Engineer: The target is a response regulatory domain-containing protein from Alphaproteobacteria. Its site is a largely hydrophobic patch of helices and loops, bordered by charged residues.

The target sequence is MQPSSIIGVVDDDPGIRGSIDSFIRSNGMATMGFESAEDLLASGAQDALACIVTDIHMPGLSGLDLQREMARLGWPHPIILMTAFPTPETRDQAMRAGAIAFLTKPIDPDDLLDAIESVTRR

The starting 69-residue minibinder is MVEEIKKKHEKIKKERKKKINELLKEIKKVLSEKEFGYYKFVIMMKSQTLDEYIEYLIEKLKKKEKKKQ

Here is the predicted structure of the unmutated complex.
Amino acid sequence: MQPSSIIGVVDDDPGIRGSIDSFIRSNGMATMGFESAEDLLASGAQDALACIVTDIHMPGLSGLDLQREMARLGWPHPIILMTAFPTPETRDQAMRAGAIAFLTKPIDPDDLLDAIESVTRR
Amino acid sequence: MVEEIKKKHEKIKKERKKKINELLKEIKKVLSEKEFGYYKFVIMMKSQTLDEYIEYLIEKLKKKEKKKQ
């Protein structure tokens, strides 16, 4: 395991990226923020990331599109999806595709932390 | 009519974000770094979620307005 875990955070709202960053850092981890799925996919930074937390509803590629693209590219990262508009269909799709969590906004910080720690602790 | 609702929401959203940020500066003074990170996350997430619901409704209303034309 790397000495520190870096969590990728994909959300087009910079205030949300900043609040997630502050919370995760206060719990001893680091983040790397991306304003879109496209930015993450093009970044070349994926090998530094322990897991990816993404909003589903973003301009451009959705978080579900990102999940599919990660699978196509063979990215092994655990993925945590966030949405204000859950449906059984999208939850089932995400979980069948291997998401480790599907969180409904407004996100409980403890639920997010639990999901992240489930894949960054041994 | 729907465009005026959108403009009112954008104004309210900006004013709310400003007031929340002012309040968070004061809250930071009386919380530990860890407590502040936790409650800032709760507050900001709830604020964003409210806007997402309102924006979703506005977009549905725009689609209805377009179909009537």
């Amino acid at each position: 395991m790397q000495p520190s875990s870096i969590i990728g955070v994909v959300d087009d709202d910079p205030g949300i990226r900043g609040s997630i960053d502050s919370f995760i850092r206060s719990n001893g981890m680091a983040t790397m923020g991306f304003e879109s799925a496209e930015d993450l996919l093009a970044s070349g930074a994926q090998d530094a990331l322990a897991c990816i937390v993404t909003d589903i509803h973003m301009p451009g590629l959705s978080g579900l599109d990102l999940q599919r693209e990660m699978a196509r590219l063979g990215w092994p990262h655990p993925i945590i999806l966030m949405t204000a508009f859950p449906t059984p269909e999208t939850r089932d799709q995400a979980m069948r595709a291997g998401a480790i969590a599907f969180l409904t906004k407004p996100i409980d910080p403890d639920d997010l932390l639990d999901a992240i720690e489930s894949v960054t602790r041994r | 009519m729907v465009e005026e609702i959108k403009k009112k929401h954008e104004k309210i959203k900006k004013e709310r974000k400003k007031k929340i940020n002012e309040l968070l500066k004061e809250i930071k003074k009386v919380l530990s770094e860890k407590e502040f990170g936790y409650y800032k996350f709760v507050i900001m997430m709830k604020s964003q979620t409210l806007d997402e619901y309102i924006e979703y409704l506005i977009e549905k209303l725009k689609k209805k307005e377009k179909k009537k034309q």

How do they meet?

Analyst: The binder's second helix lies across the site. Its Phe41 sits among target Ile20, Phe23, Ile107, Pro109 and Leu112, and its Met45 rests along target Lys105, Pro106 and Ile107. All structures and binding effects here come from computation, not measurement.

Engineer: Does G37A with E52D make the binder bind better?

Analyst: Yes, predicted binding goes up. Gly37 only grazes target Phe23, whereas Ala37 rests on target Ser22 and may steady the helix. The shorter Asp52 keeps the salt bridge to target Lys105 and stays near target Asp55, a like charge. Either edit could be responsible, and both enter the parent sequence, the best design so far.

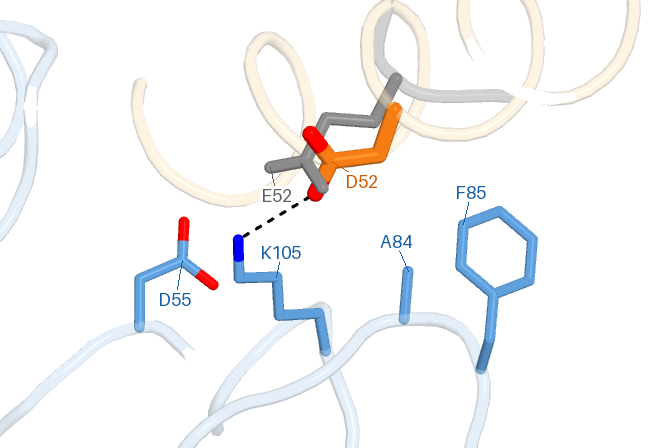
E52D beside target Asp55, Phe85 and Lys105, with the old side chain gray, the new orange and target residues blue. Dashes in these pictures mark polar contacts in a single prediction; the description keeps to bonds found in a majority of the models.

Engineer: If we introduce M1S and Y38R, should we expect improvement?

Analyst: No, expect no meaningful change. Binder position 1 has no lasting target contact. Arg38 trades a hydrogen bond to target Asp110 for a salt bridge and adds target Phe23, without evident benefit. Neither edit is kept.

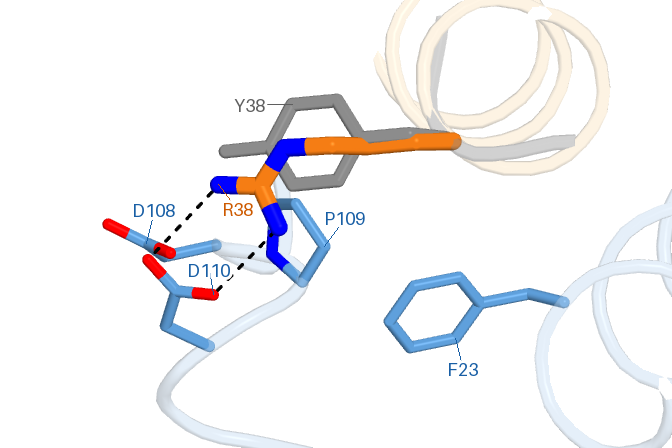
Y38R near target Phe23, Pro109 and Asp110.

Engineer: Rank K40R against the parent sequence: which binds more strongly?

Analyst: Neither; the predictions look equivalent, so Lys40 stays. Arg40 still touches target Ser19 and adds a hydrogen bond to target Ser22, perhaps merely replacing one to water.

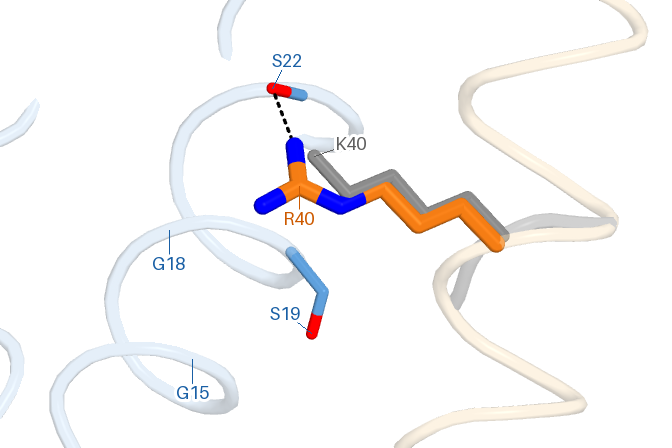
K40R beside target Ser19 and Ser22.

Engineer: Is K46R a gain or a loss for binding?

Analyst: Seemingly a wash, as modelled. Both long, positive side chains lean on target Pro106, and Lys46 stays.

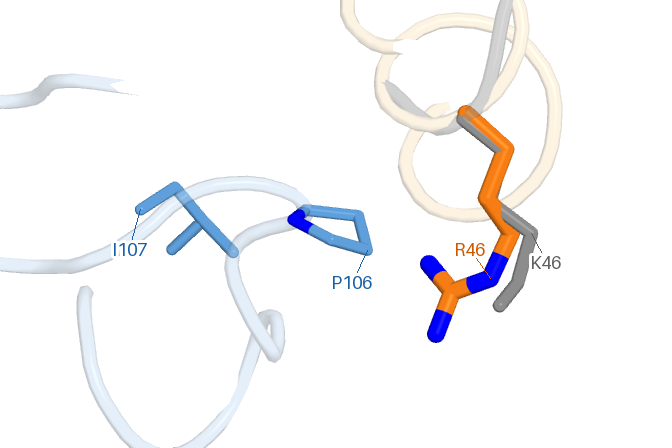
K46R near target Pro106 and Ile107.

Engineer: Does A37G with M45H leave affinity intact?

Analyst: No, predicted affinity drops sharply, and no reliable bound arrangement emerges. The edits remove the methyl touching target Ser22 and put a polar ring where methionine lines target Pro106 and Ile107. Either could hurt, and both are discarded.

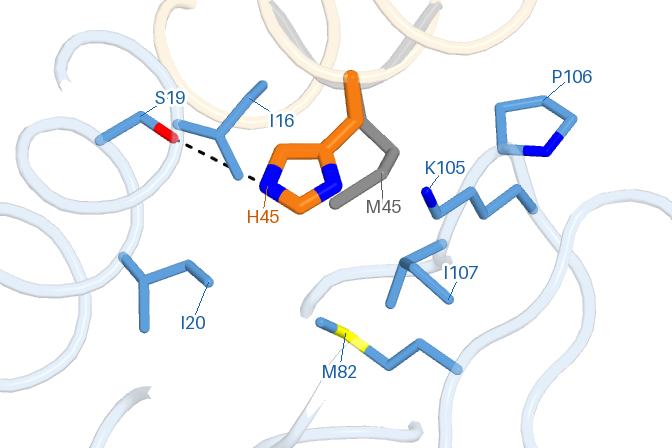
M45H with target Ile16, Ile20, Pro106 and Ile107.

Engineer: Does D52M with Y56F improve binding?

Analyst: No, predicted binding stays about the same. Met52 gives up the salt bridge to target Lys105 but leaves the like charge of target Asp55 behind and reaches target His57, effects that may cancel. Phe56 keeps target Phe85. The parent sequence stands.

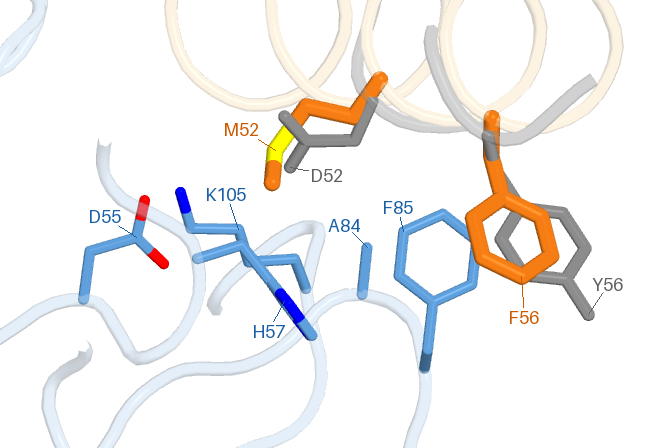
D52M and Y56F near target His57, Ala84 and Phe85.

Engineer: Should we expect improvement from K34T, K40T, M45Y and Y56F together?

Analyst: No, expect a steep decline, so all are dropped. The binder cannot be placed with confidence, leaving the new contacts unknown. This is another round with a polar ring replacing binder Met45, which is suggestive but doesn't isolate the cause.

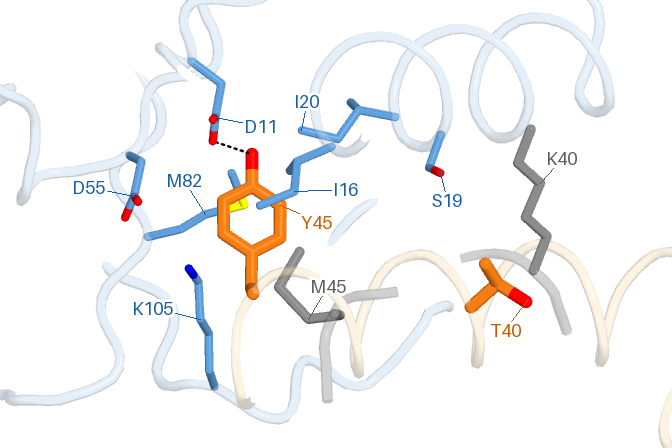
M45Y and K40T with target Ile16, Ser19, Met82 and Lys105.

Engineer: Which binds more strongly, F41Y with Q48K or the parent sequence?

Analyst: The parent sequence, by prediction, so it stays. Tyr41 hydrogen-bonds to the backbone of target Ile107, but burying a hydroxyl may be costly. Lys48 loses glutamine's hydrogen bonds to target Asp11 and Lys105, and brings a positive charge near that lysine.

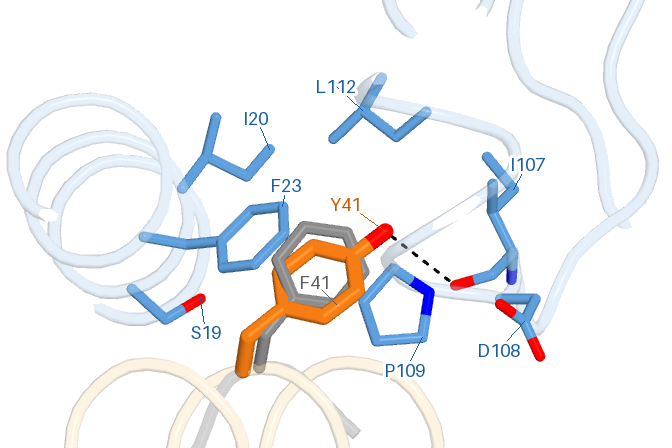
F41Y among target Ile20, Phe23, Ile107 and Leu112.

Engineer: Is F41A a gain or a loss?

Analyst: A large predicted loss. Alanine keeps target Pro109 but cannot reach target Ile20, Phe23, Ile107 or Leu112, and binder Met45 slips off target Lys105 and Pro106. Filling this hydrophobic pocket appears to anchor the helix, and Phe41 stays.

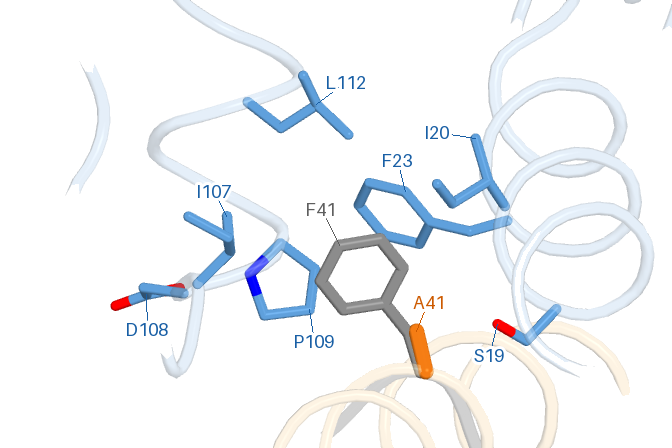
F41A among target Ile20, Phe23, Pro109 and Leu112.

Engineer: Do A37Y and T49V preserve affinity?

Analyst: No, computed affinity drops, and neither is kept. Tyr37 extends to target Ser26, while binder Lys40 loses target Ser19. Val49 touches target Lys105 and Pro106 just as threonine does. The contacts don't clearly explain the decline.

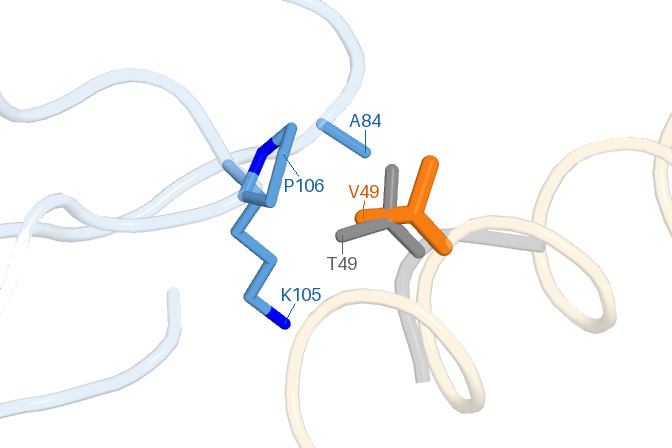
T49V beside target Ala84, Lys105 and Pro106.

Engineer: Do K34F, M44S, K46F and T49F make it bind better?

Analyst: No, it is predicted to bind far worse. Ser44 exchanges methionine's packing against target Gly15 and Ser19 for a hydrogen bond to that serine. Phe34 only brushes the target, Phe46 keeps target Pro106, and Phe49 adds target Ala84. Lost packing or added bulk could be responsible; none carries forward.

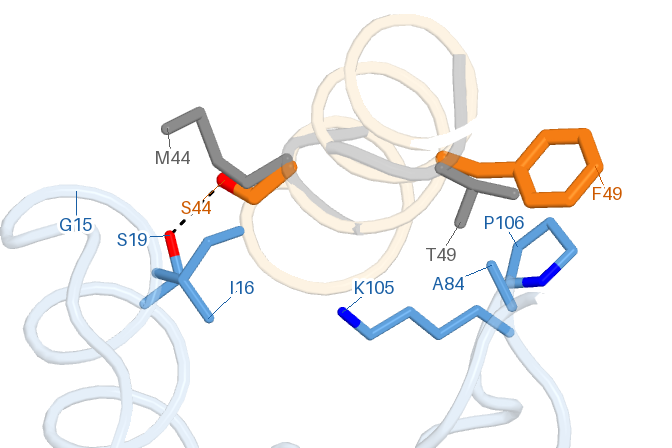
T49F and M44S near target Gly15, Ser19, Ala84 and Pro106.

Engineer: If we combine M1S, Y38R, K40R and Y56H, should the binder improve?

Analyst: Yes, improvement is expected, and all four join the parent sequence. Arg38 pairs with target Asp110, Arg40 hydrogen-bonds to target Ser22, and His56 keeps target Phe85, while Ser1 makes no lasting contact. Only Y56H is new this round, but it is untested alone, so the gain may need the combination.

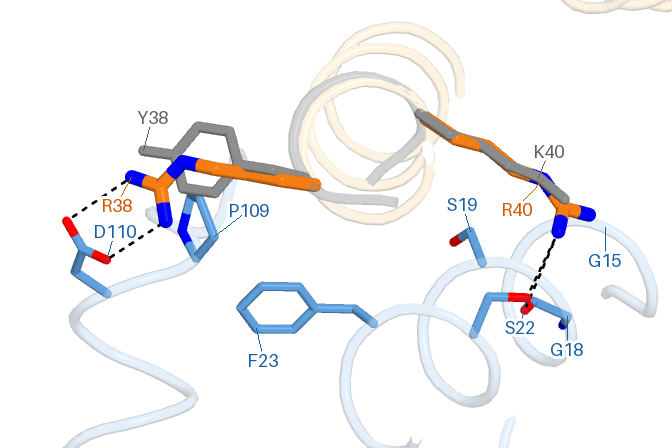
Y38R and K40R near target Ser22, Phe23 and Asp110.

Engineer: How does M45F rank against this parent sequence?

Analyst: They look equivalent in predicted binding, so Met45 stays. Phenylalanine keeps methionine's contacts and adds target Ile16, Ile20 and Met82. A ring apparently fits, so any trouble with histidine or tyrosine here may lie in their polar groups.

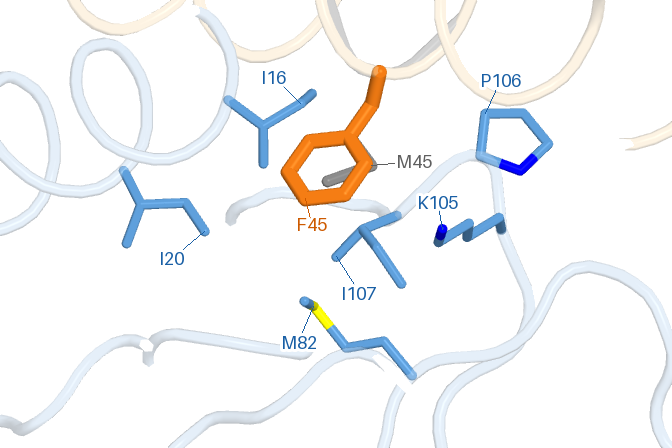
M45F among target Ile16, Ile20, Met82 and Pro106.

Engineer: Are R40A, V42R, D52I and H56E together a gain or a loss?

Analyst: Seemingly a loss in the predictions, so none is kept. Ala40 lets go of target Ser19 and Ser22, and Ile52 loses the salt bridge to target Lys105. Arg42 and Glu56 set charges against the target's nonpolar Pro109 and Phe85, respectively. These possible costs cannot be separated.

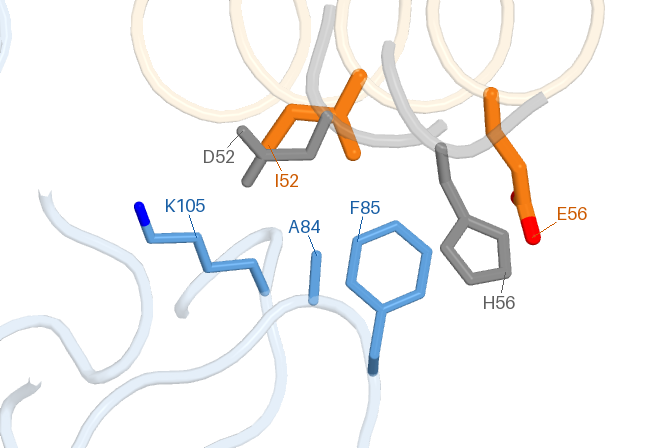
D52I and H56E near target Ala84, Phe85 and Lys105.

Engineer: Do A37L, F41L, D52L and H56M leave affinity intact?

Analyst: Yes, predicted affinity is intact, though without a gain none is adopted. Leu41 loses target Ile107 and Leu112 but retains target Ile20, Phe23 and Pro109, perhaps enough to anchor it. Leu37 touches target Ser22, and Leu52 and Met56 meet target Phe85. Gains could be masking losses.

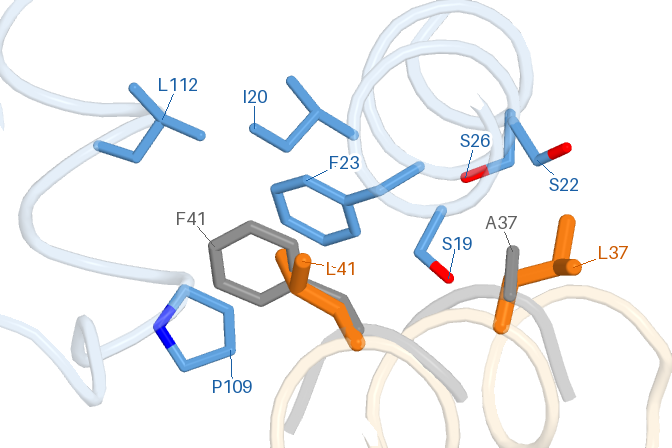
F41L and A37L near target Ile20, Ser22, Phe23 and Pro109.

Engineer: Does Y39I strengthen binding?

Analyst: No, modelled binding stays about the same. Neither side chain holds a target contact, and Tyr39 remains.

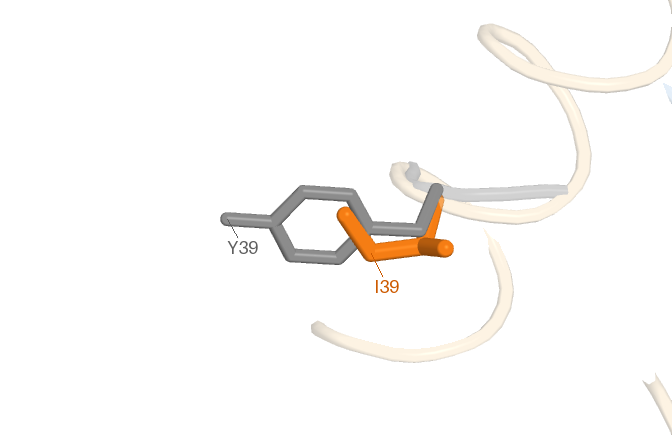
Y39I, with no target residue close enough to draw.

Engineer: If we introduce D52L alone, should we expect improvement?

Analyst: Yes, improvement is expected, and it joins the parent sequence. Leu52 packs against target Ala84 and Phe85 without the salt bridge to target Lys105, and hydrogen bonds elsewhere to target Ser22 and Asp11 also go. Leucine may suit this nonpolar spot better than a charge that must shed water. The earlier hydrophobic replacements here come with other edits, which could hide a benefit.

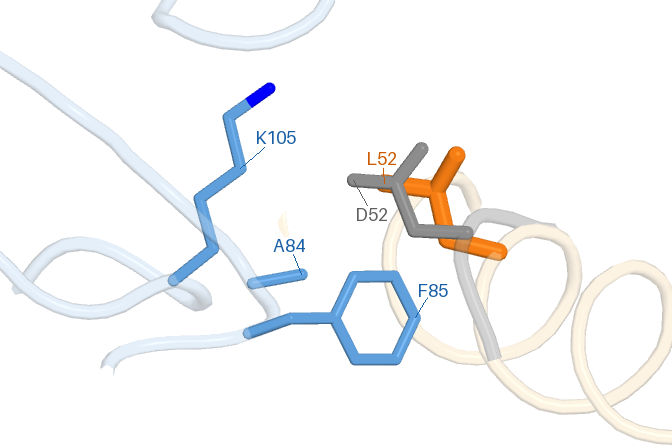
D52L beside target Ala84, Phe85 and Lys105.

Engineer: Rank R38P with M45I against the parent sequence.

Analyst: The parent sequence is predicted to bind far more strongly, and it stays. Pro38 loses the salt bridge to target Asp110 and may distort the helix. Branched Ile45 gains target Ile16 but loses target Ile20 and Ile107. Either edit could account for the fall.

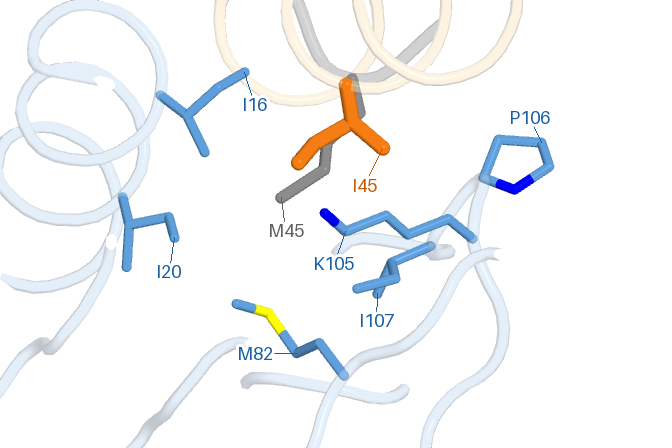
M45I among target Ile16, Ile20, Pro106 and Ile107.

Engineer: Which design is best overall?

Analyst: The one carrying M1S, G37A, Y38R, K40R, E52L and Y56H. It is predicted to bind far better than the start, with a confidently modelled interface.

Its sequence is SVEEIKKKHEKIKKERKKKINELLKEIKKVLSEKEFARYRFVIMMKSQTLDLYIEHLIEKLKKKEKKKQ

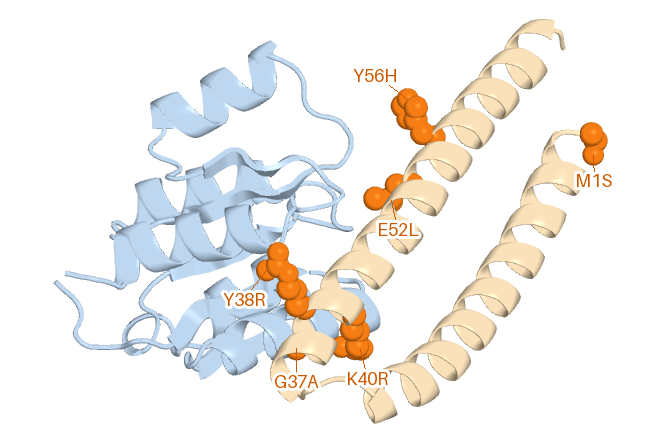
The final complex, with the target pale blue, the binder pale orange and side chains that differ from the start as orange spheres.

Engineer: What does this target want from a binder?

Analyst: The predictions favor a helix with a large hydrophobic side chain at binder position 41, against target Ile20, Phe23 and Pro109, and methionine or phenylalanine at 45. They favor leucine over aspartate at binder 52, against target Ala84 and Phe85. The binder's Ala37, Arg38, Arg40 and His56 are supported only in combinations, while its Met44 covers target Gly15 and Ser19 and its Gln48 hydrogen-bonds to target Lys105.

The clearest thing to avoid is shrinking binder Phe41 to alanine. With less certainty, because the edits come grouped, the predictions also disfavor polar rings at binder positions 41 and 45, isoleucine at 45, serine at 44, lysine at 48 and proline within the binding helix.